Reshaping a helical minibinder against a bacterial DUF2344 protein

The starting design was a helical minibinder of 92 residues with no settled position on its target, a bacterial DUF2344 domain-containing protein. All structures and outcomes here were computed from models of the interface, not measured.

The target sequence: MGQVKYTYRFDFAKGGPSIYISHLDLLRLLGRAARRAELPVVLTEGFHPRMKIKLFRAVKLGVEADCETGEIVLKERRNENDIRKSWQKELPAGIVIQRLTFIP

The starting binder: RSELEEQLEAADRHVEDIARDVDQFKPRPSIAFLEASARWVRGKRREAARRGGRDGDPESRALVRRAREVLRRWARALRALRRRDRELRRRQ

Computed backbone of the complex, before any changes:
């Protein structure tokens, strides 16, 4: 029956050259980085599965953003610092995962 | 490998995604990102060149070489994006 899912909340910042990444492109970038980091991200069900990564608000194009928040859902429990470090390695300059916390 | 090298590789991977899927990215924001990223890379290359020189440390020299390679490839991506931007403007 039901799949076990592990939800992590993350805080992030967008700055430097990455201020020119649009909201939709940011979601694509975060997902591709998560895949490259080999994070076991849960996919949505349906005809067009997407990675379960969401941002709590739209990040404005061309503007620095700080203290933004999102969630990523994994199929396996992973150490929070390991997630943050491996994900960060695949992100371009200016996209910083500041904190990542498991949500029980 | 240094954090700076990791950031350069990650930026290059994002540019590769853009170049591979140019029709799926909004051209103007992508152009701005590449231009800003290229400026960032050129700055880091200049800093590394000052440290590395002929007699500097191997890490700084490697960074200079990698930055040069990346900037050459990004110039091609930038041309492709600018062509795409012109095409979309004609349709409007």
């Amino acid at each position: 029956m039901g799949q076990v899912k592990y939800t992590y909340r993350f805080d992030f910042a967008k700055g430097g050259p990455s201020i020119y990444i649009s909201h939709l492109d940011l979601l694509r970038l975060l997902g591709r980085a998560a895949r490259r980091a080999e994070l076991p991200v849960v996919l949505t069900e349906g005809f067009h599965p997407r990675m379960k990564i969401k941002l709590f608000r739209a990040v404005k194009l061309g503007v620095e953003a700080d203290c933004e928040t999102g969630e990523i859902v994994l199929k396996e429990r992973r150490n929070e610092n390991d997630i943050r470090k491996s994900w960060q390695k695949e992100l371009p300059a200016g996209i910083v995962i500041q904190r990542l916390t498991f949500i029980p | 490998r240094s954090e700076l090298e990791e950031q350069l590789e990650a930026a290059d991977r994002h540019v590769e995604d853009i170049a591979r899927d140019v029709d799926q990215f909004k051209p103007r924001p992508s152009i701005a990102f590449l231009e800003a990223s290229a400026r960032w890379v050129r700055g880091k290359r200049r800093e590394a060149a000052r440290r590395g020189g002929r007699d500097g440390d191997p890490e700084s020299r490697a960074l200079v070489r990698r930055a040069r390679e990346v900037l050459r490839r990004w110039a091609r991506a930038l041309r492709a994006l600018r062509r795409r931007d012109r095409e979309l403007r004609r349709r409007q």

Each variant was built on the best design so far, called the parent, and compared with it.

The first replacement was A32D, in the binder's second helix, where the alanine had no dependable contacts. Following A32D, the binder was predicted to bind more weakly. The pose remained uncertain, leaving no contacts to explain why.

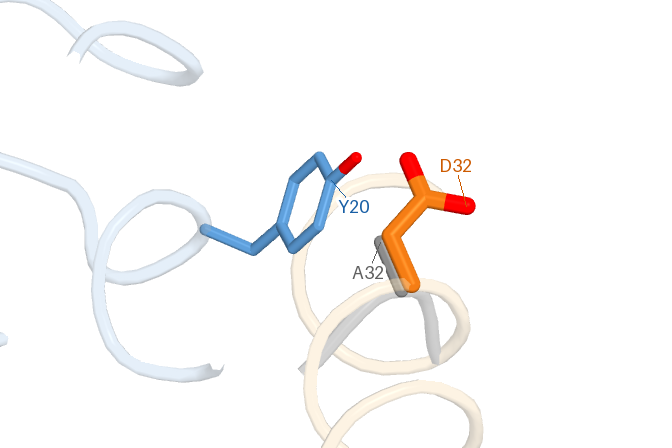
A32D near target Y20, with the old side chain in gray, the new one in orange and target residues in blue. These views use one predicted model apiece and draw its polar contacts as dashes; some don't hold up in repeat predictions, and the text doesn't count them.

A10L enlarged an alanine in the first helix, also without a known partner. Under this variant, the modelled interaction was disfavoured. The leucine found no reliable position on the target.

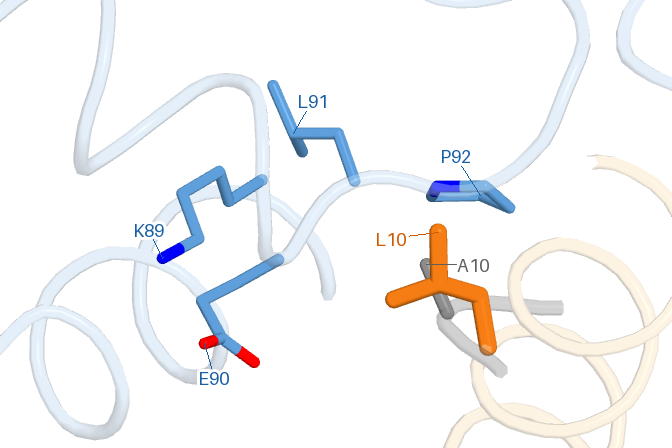
A10L with target K89, E90, L91 and P92.

A36V put a branched side chain in the second helix, replacing another alanine with no established contacts. It was expected to bind less avidly than the parent. No pose emerged, though valine generally suits helices less well than alanine.

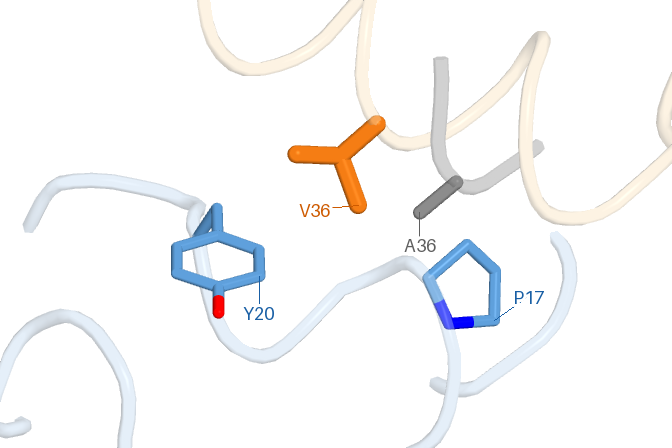
A36V with target P17 and Y20.

H14V/D17G changed two polar residues in the first helix, neither yet assigned a partner. Carrying both, the binder was predicted to attach less firmly. Its placement stayed unresolved. Glycine can loosen a helix, but the two effects could not be separated.

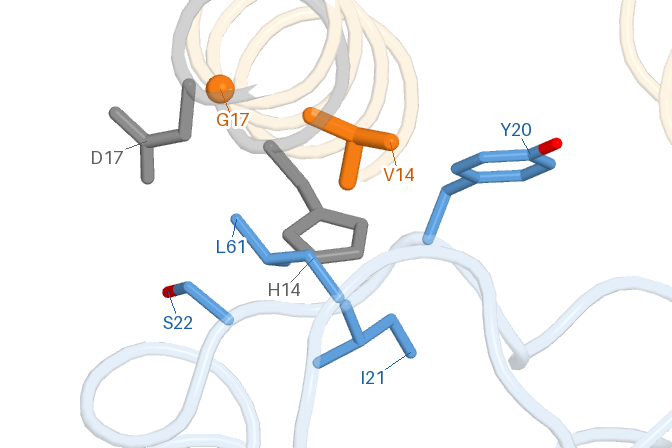
H14V/D17G with target Y20, I21, S22 and L61, the old binder laid onto the new pose.

E6D shortened an acidic side chain in the first helix that had no definite contact. In the model, this was an affinity-enhancing change, and it became the parent. The binder now had a credible pose, with D6 just grazing target K89. So light a touch hardly explained the gain.

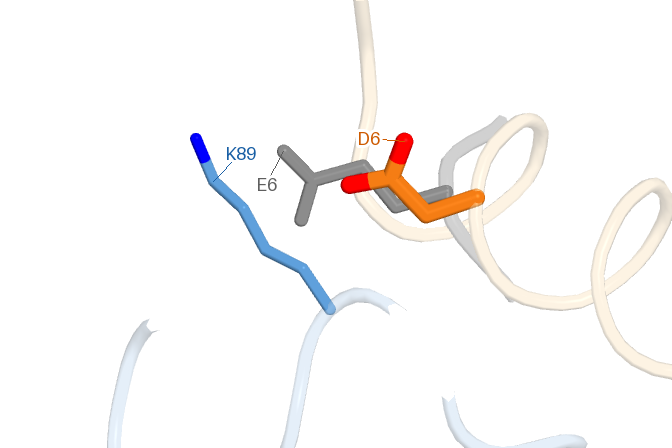
E6D with target K89.

Then came P29I, in the second helix, where the proline rested against target L61. It hurt predicted binding. The pose became uncertain again, perhaps because proline's rigid ring had helped shape the start of that helix.

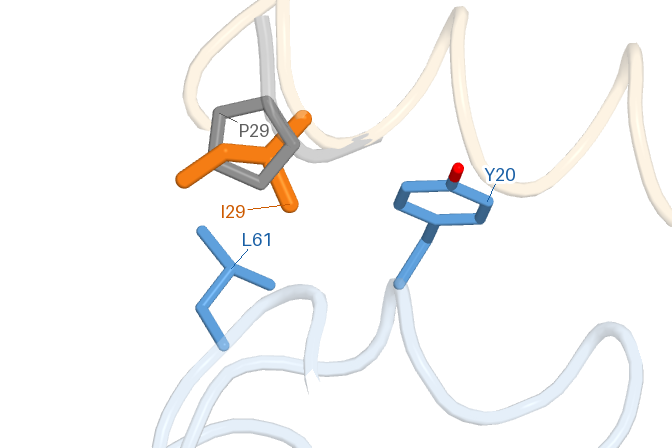
P29I with target Y20 and L61.

D6E/Q7M restored the glutamate beside target K89 and replaced a glutamine that lay against target A93. Following these replacements, predicted binding was far weaker, and the binder lost its defined placement. This agreed with the earlier preference for aspartate over glutamate, although the methionine may have contributed.

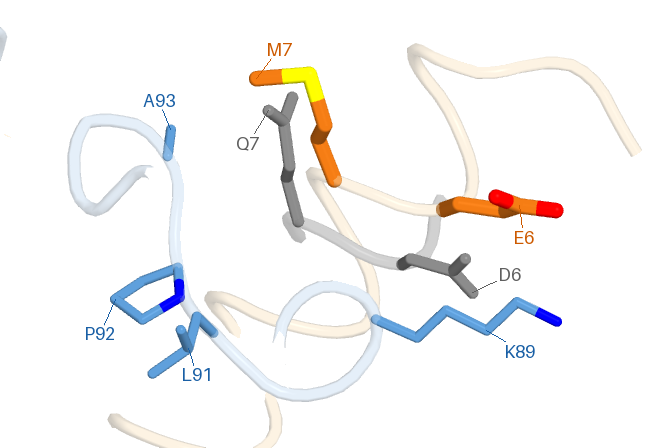
D6E/Q7M with target K89, L91, P92 and A93.

D21E/A36L lengthened a loop aspartate that brushed target R32 and enlarged an alanine seated against target P17 and Y20. The computed interaction was disfavoured. E21 gained a salt bridge to R32 and L36 kept the alanine's partners, but binder F25 left target R28 and binder F33 left target Y20. The extra bulk may have nudged the surfaces apart, though neither replacement could be blamed alone.

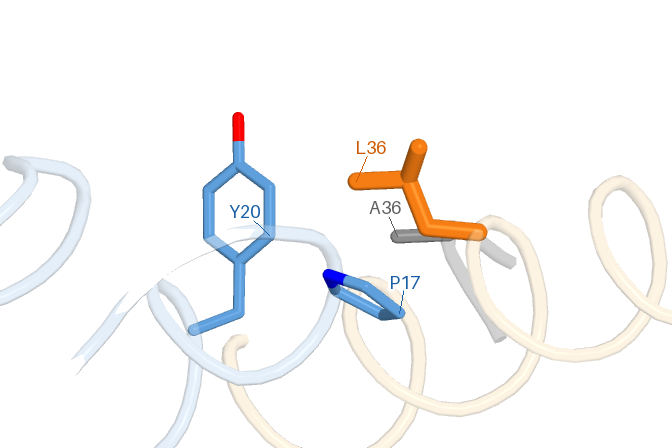
A36L, from the D21E/A36L variant, with target P17 and Y20.

Q7Y put an aromatic ring in place of the glutamine touching target A93. This variant was predicted to bind less avidly than the parent. The tyrosine hydrogen-bonded to the backbone of target P17 and lay against P17, I21 and P92, but the binder sat in a different pose. Accommodating the ring apparently cost more than its contacts returned.

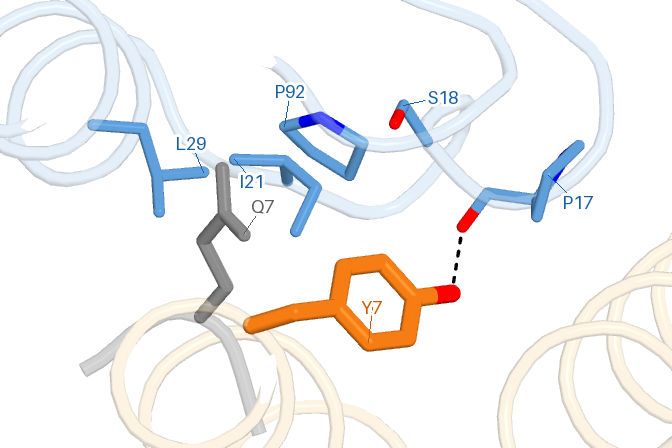
Q7Y with target P17, S18, I21, L29 and P92, the old binder laid onto the new pose.

A11S added a hydroxyl to a first-helix alanine that only skimmed target P92. Carrying A11S, the binder was predicted to attach far more firmly, and this became the parent. The serine nestled against P92 and hydrogen-bonded to the backbone of target A93. Binder D6 settled onto target K89 and binder D17 formed a salt bridge with target R36, while binder A10 and F33 lost contact with target P92 and Y20, respectively. A small hydrogen-bonding group probably suited this spot because it could reach the target's backbone without crowding it.

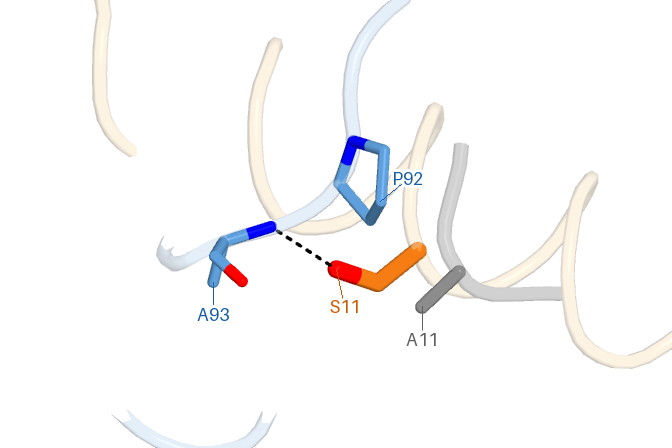
A11S with target P92 and A93.

H14Y/F33Y placed a tyrosine in each of the first two helices. The histidine had touched target L29, and the phenylalanine target P17, S18 and I21. The pair was affinity-enhancing in the model and was carried into the parent. Y33 kept the same partners, while Y14 spanned target I21 as well as L29. Broader coverage of those hydrophobic side chains was a plausible reason, but this variant could not divide the credit.

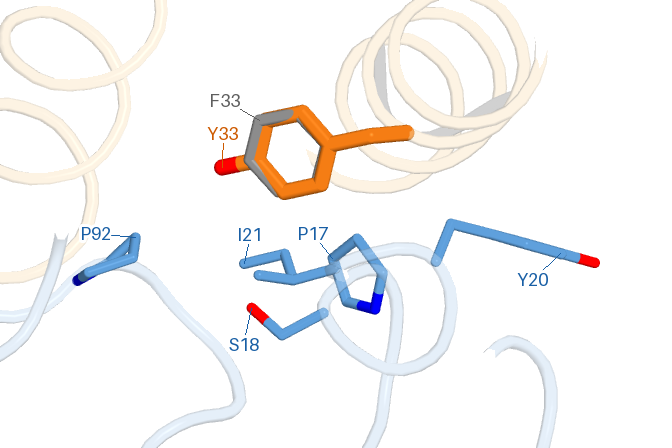
F33Y, from the H14Y/F33Y variant, with target P17, S18, Y20, I21 and P92.

S11A removed the hydroxyl from the serine that met target P92 and the A93 backbone. It hurt predicted binding. The alanine made only glancing contact with P92, and the hydrogen bond disappeared, as did the salt bridge from binder D17 to target R36. Binder A10 regained P92, evidently without compensating. The reversal supported the idea that the hydroxyl helped seat the first helix.

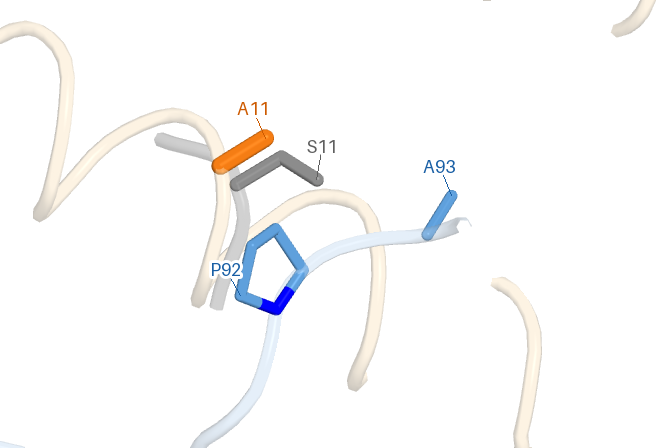
S11A with target P92 and A93.

R13D reversed the charge of a first-helix arginine that formed a salt bridge with target E90 while pressing against the like-charged target R36. Following R13D, the binder was predicted to bind about as strongly as before, and the parent stayed. The aspartate still touched R36 but now faced a like charge in E90, and binder D21 lost its salt bridge to target R32. Between oppositely charged neighbours, either charge probably brought a mixture of attraction and repulsion.

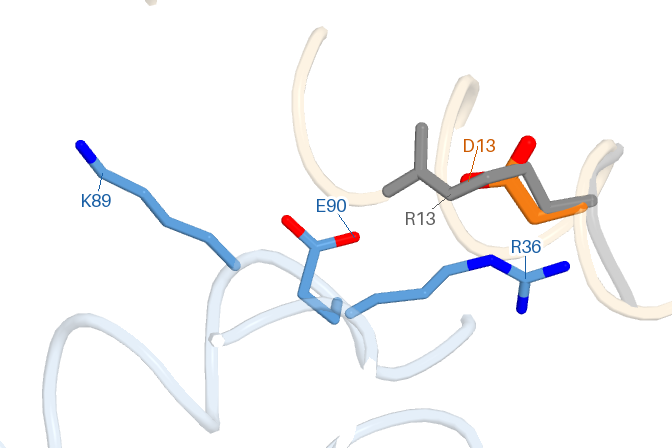
R13D with target R36, K89 and E90.

D6I exchanged the aspartate lying against target K89 for a hydrophobic residue. The modelled interaction was essentially unaffected, so D6 was retained. Isoleucine also leaned on K89, while binder Q7 lost touch with target A93. A negative charge therefore seemed unnecessary here, and the shorter reach of aspartate and isoleucine may have been what set them apart from glutamate.

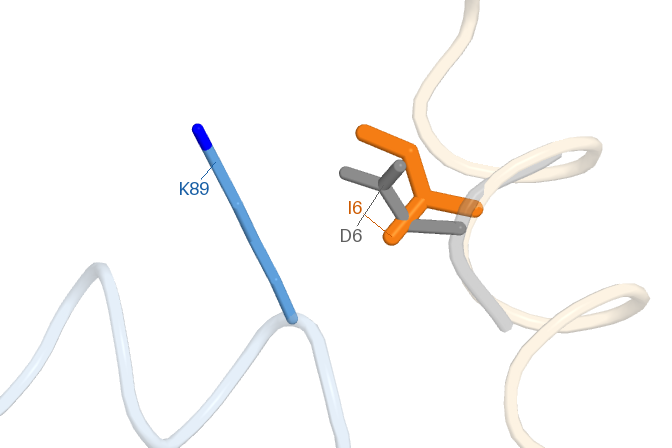
D6I with target K89.

Y14L replaced the ring covering target I21 and L29 with an aliphatic side chain. The variant was expected to bind less avidly than the parent. Leucine contacted target P92 instead of either residue, and binder S11 lost its packing against that proline. Being hydrophobic was apparently not enough without the reach and shape to cover the patch.

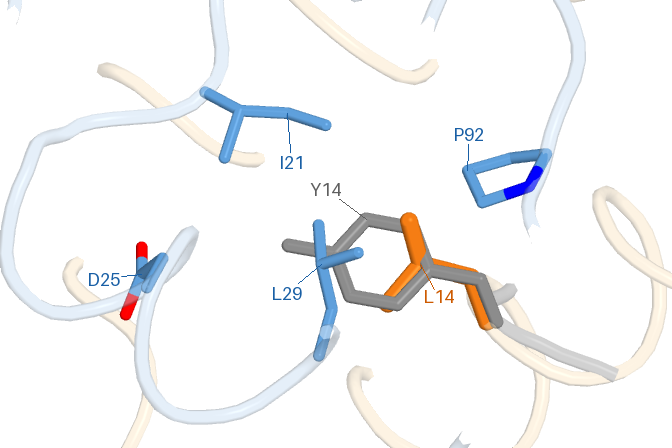
Y14L with target I21, D25, L29 and P92.

Q7K/Y14F introduced a positive charge at the glutamine beside target A93 and removed the hydroxyl from the tyrosine over target I21 and L29. Carrying both, the binder was predicted to attach less firmly. Each new residue kept its predecessor's partners, so the contacts did not explain the decline, and either replacement could have caused it.

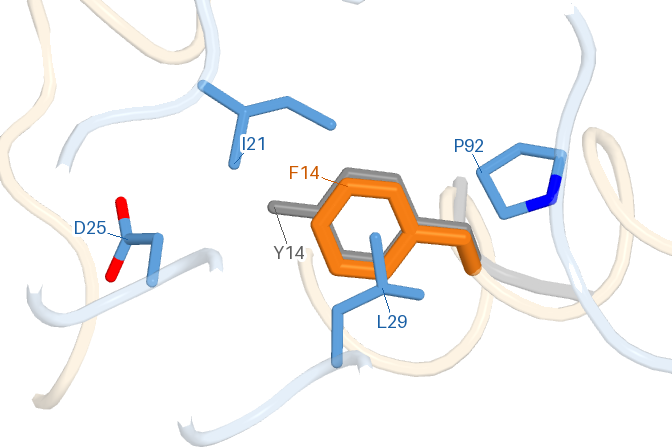
Y14F, from the Q7K/Y14F variant, with target I21, D25, L29 and P92.

Y33L removed the second-helix ring that lay across target P17, S18 and I21. This was a roughly affinity-neutral change in the model, and the parent was kept. Leucine retained only I21, suggesting that the other contacts at this position mattered little. It also hinted, without proving it, that position 14 had supplied more of the gain from H14Y/F33Y.

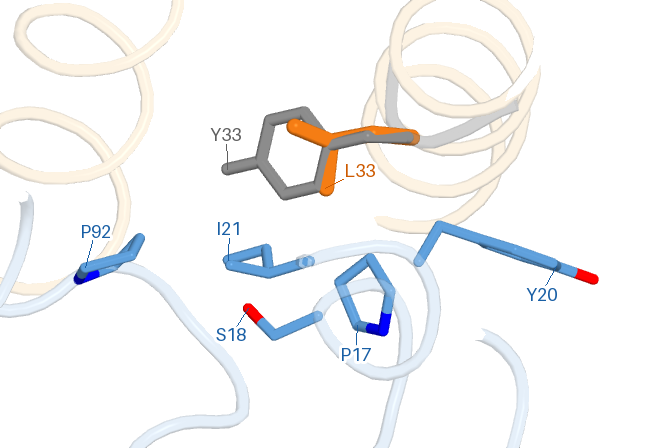
Y33L with target P17, S18, Y20, I21 and P92.

The best design overall carried E6D/A11S/H14Y/F33Y. It had a confidently modelled interface and was predicted to bind far better than the start.

Its sequence: RSELEDQLEASDRYVEDIARDVDQFKPRPSIAYLEASARWVRGKRREAARRGGRDGDPESRALVRRAREVLRRWARALRALRRRDRELRRRQ

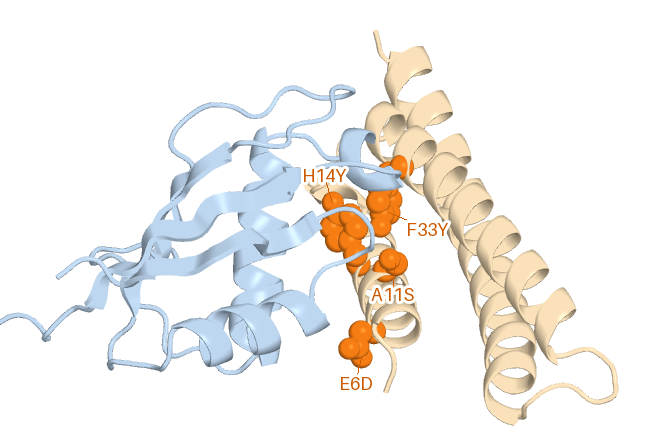
The whole final complex, with the target in pale blue, the binder in pale orange and side chains that differ from the start as orange spheres.

Against this target, the predictions favoured a first helix anchored by serine at binder position 11, hydrogen-bonding to the target's A93 backbone, and tyrosine at 14, covering target I21 and L29. Acidic binder residues D17 and D21 complemented target R32, with D17 also pairing with R36, though neither was changed alone. Further along, binder Q24 and F25 met target R28, and binder P29 rested on L61. The small A32 and A36 of the binder fitted against target Y20, with binder A36 and W40 also touching P17.

The models allowed some freedom at binder positions 6 (aspartate or isoleucine), 13 (arginine or aspartate) and 33 (tyrosine or leucine). They argued against glutamate at 6, alanine at 11, leucine at 14 and isoleucine at 29, and every variant replacing Q7 fared worse. More tentatively, since the evidence came from uncertain poses or paired replacements, they favoured leaving the alanines at 10, 32 and 36 small.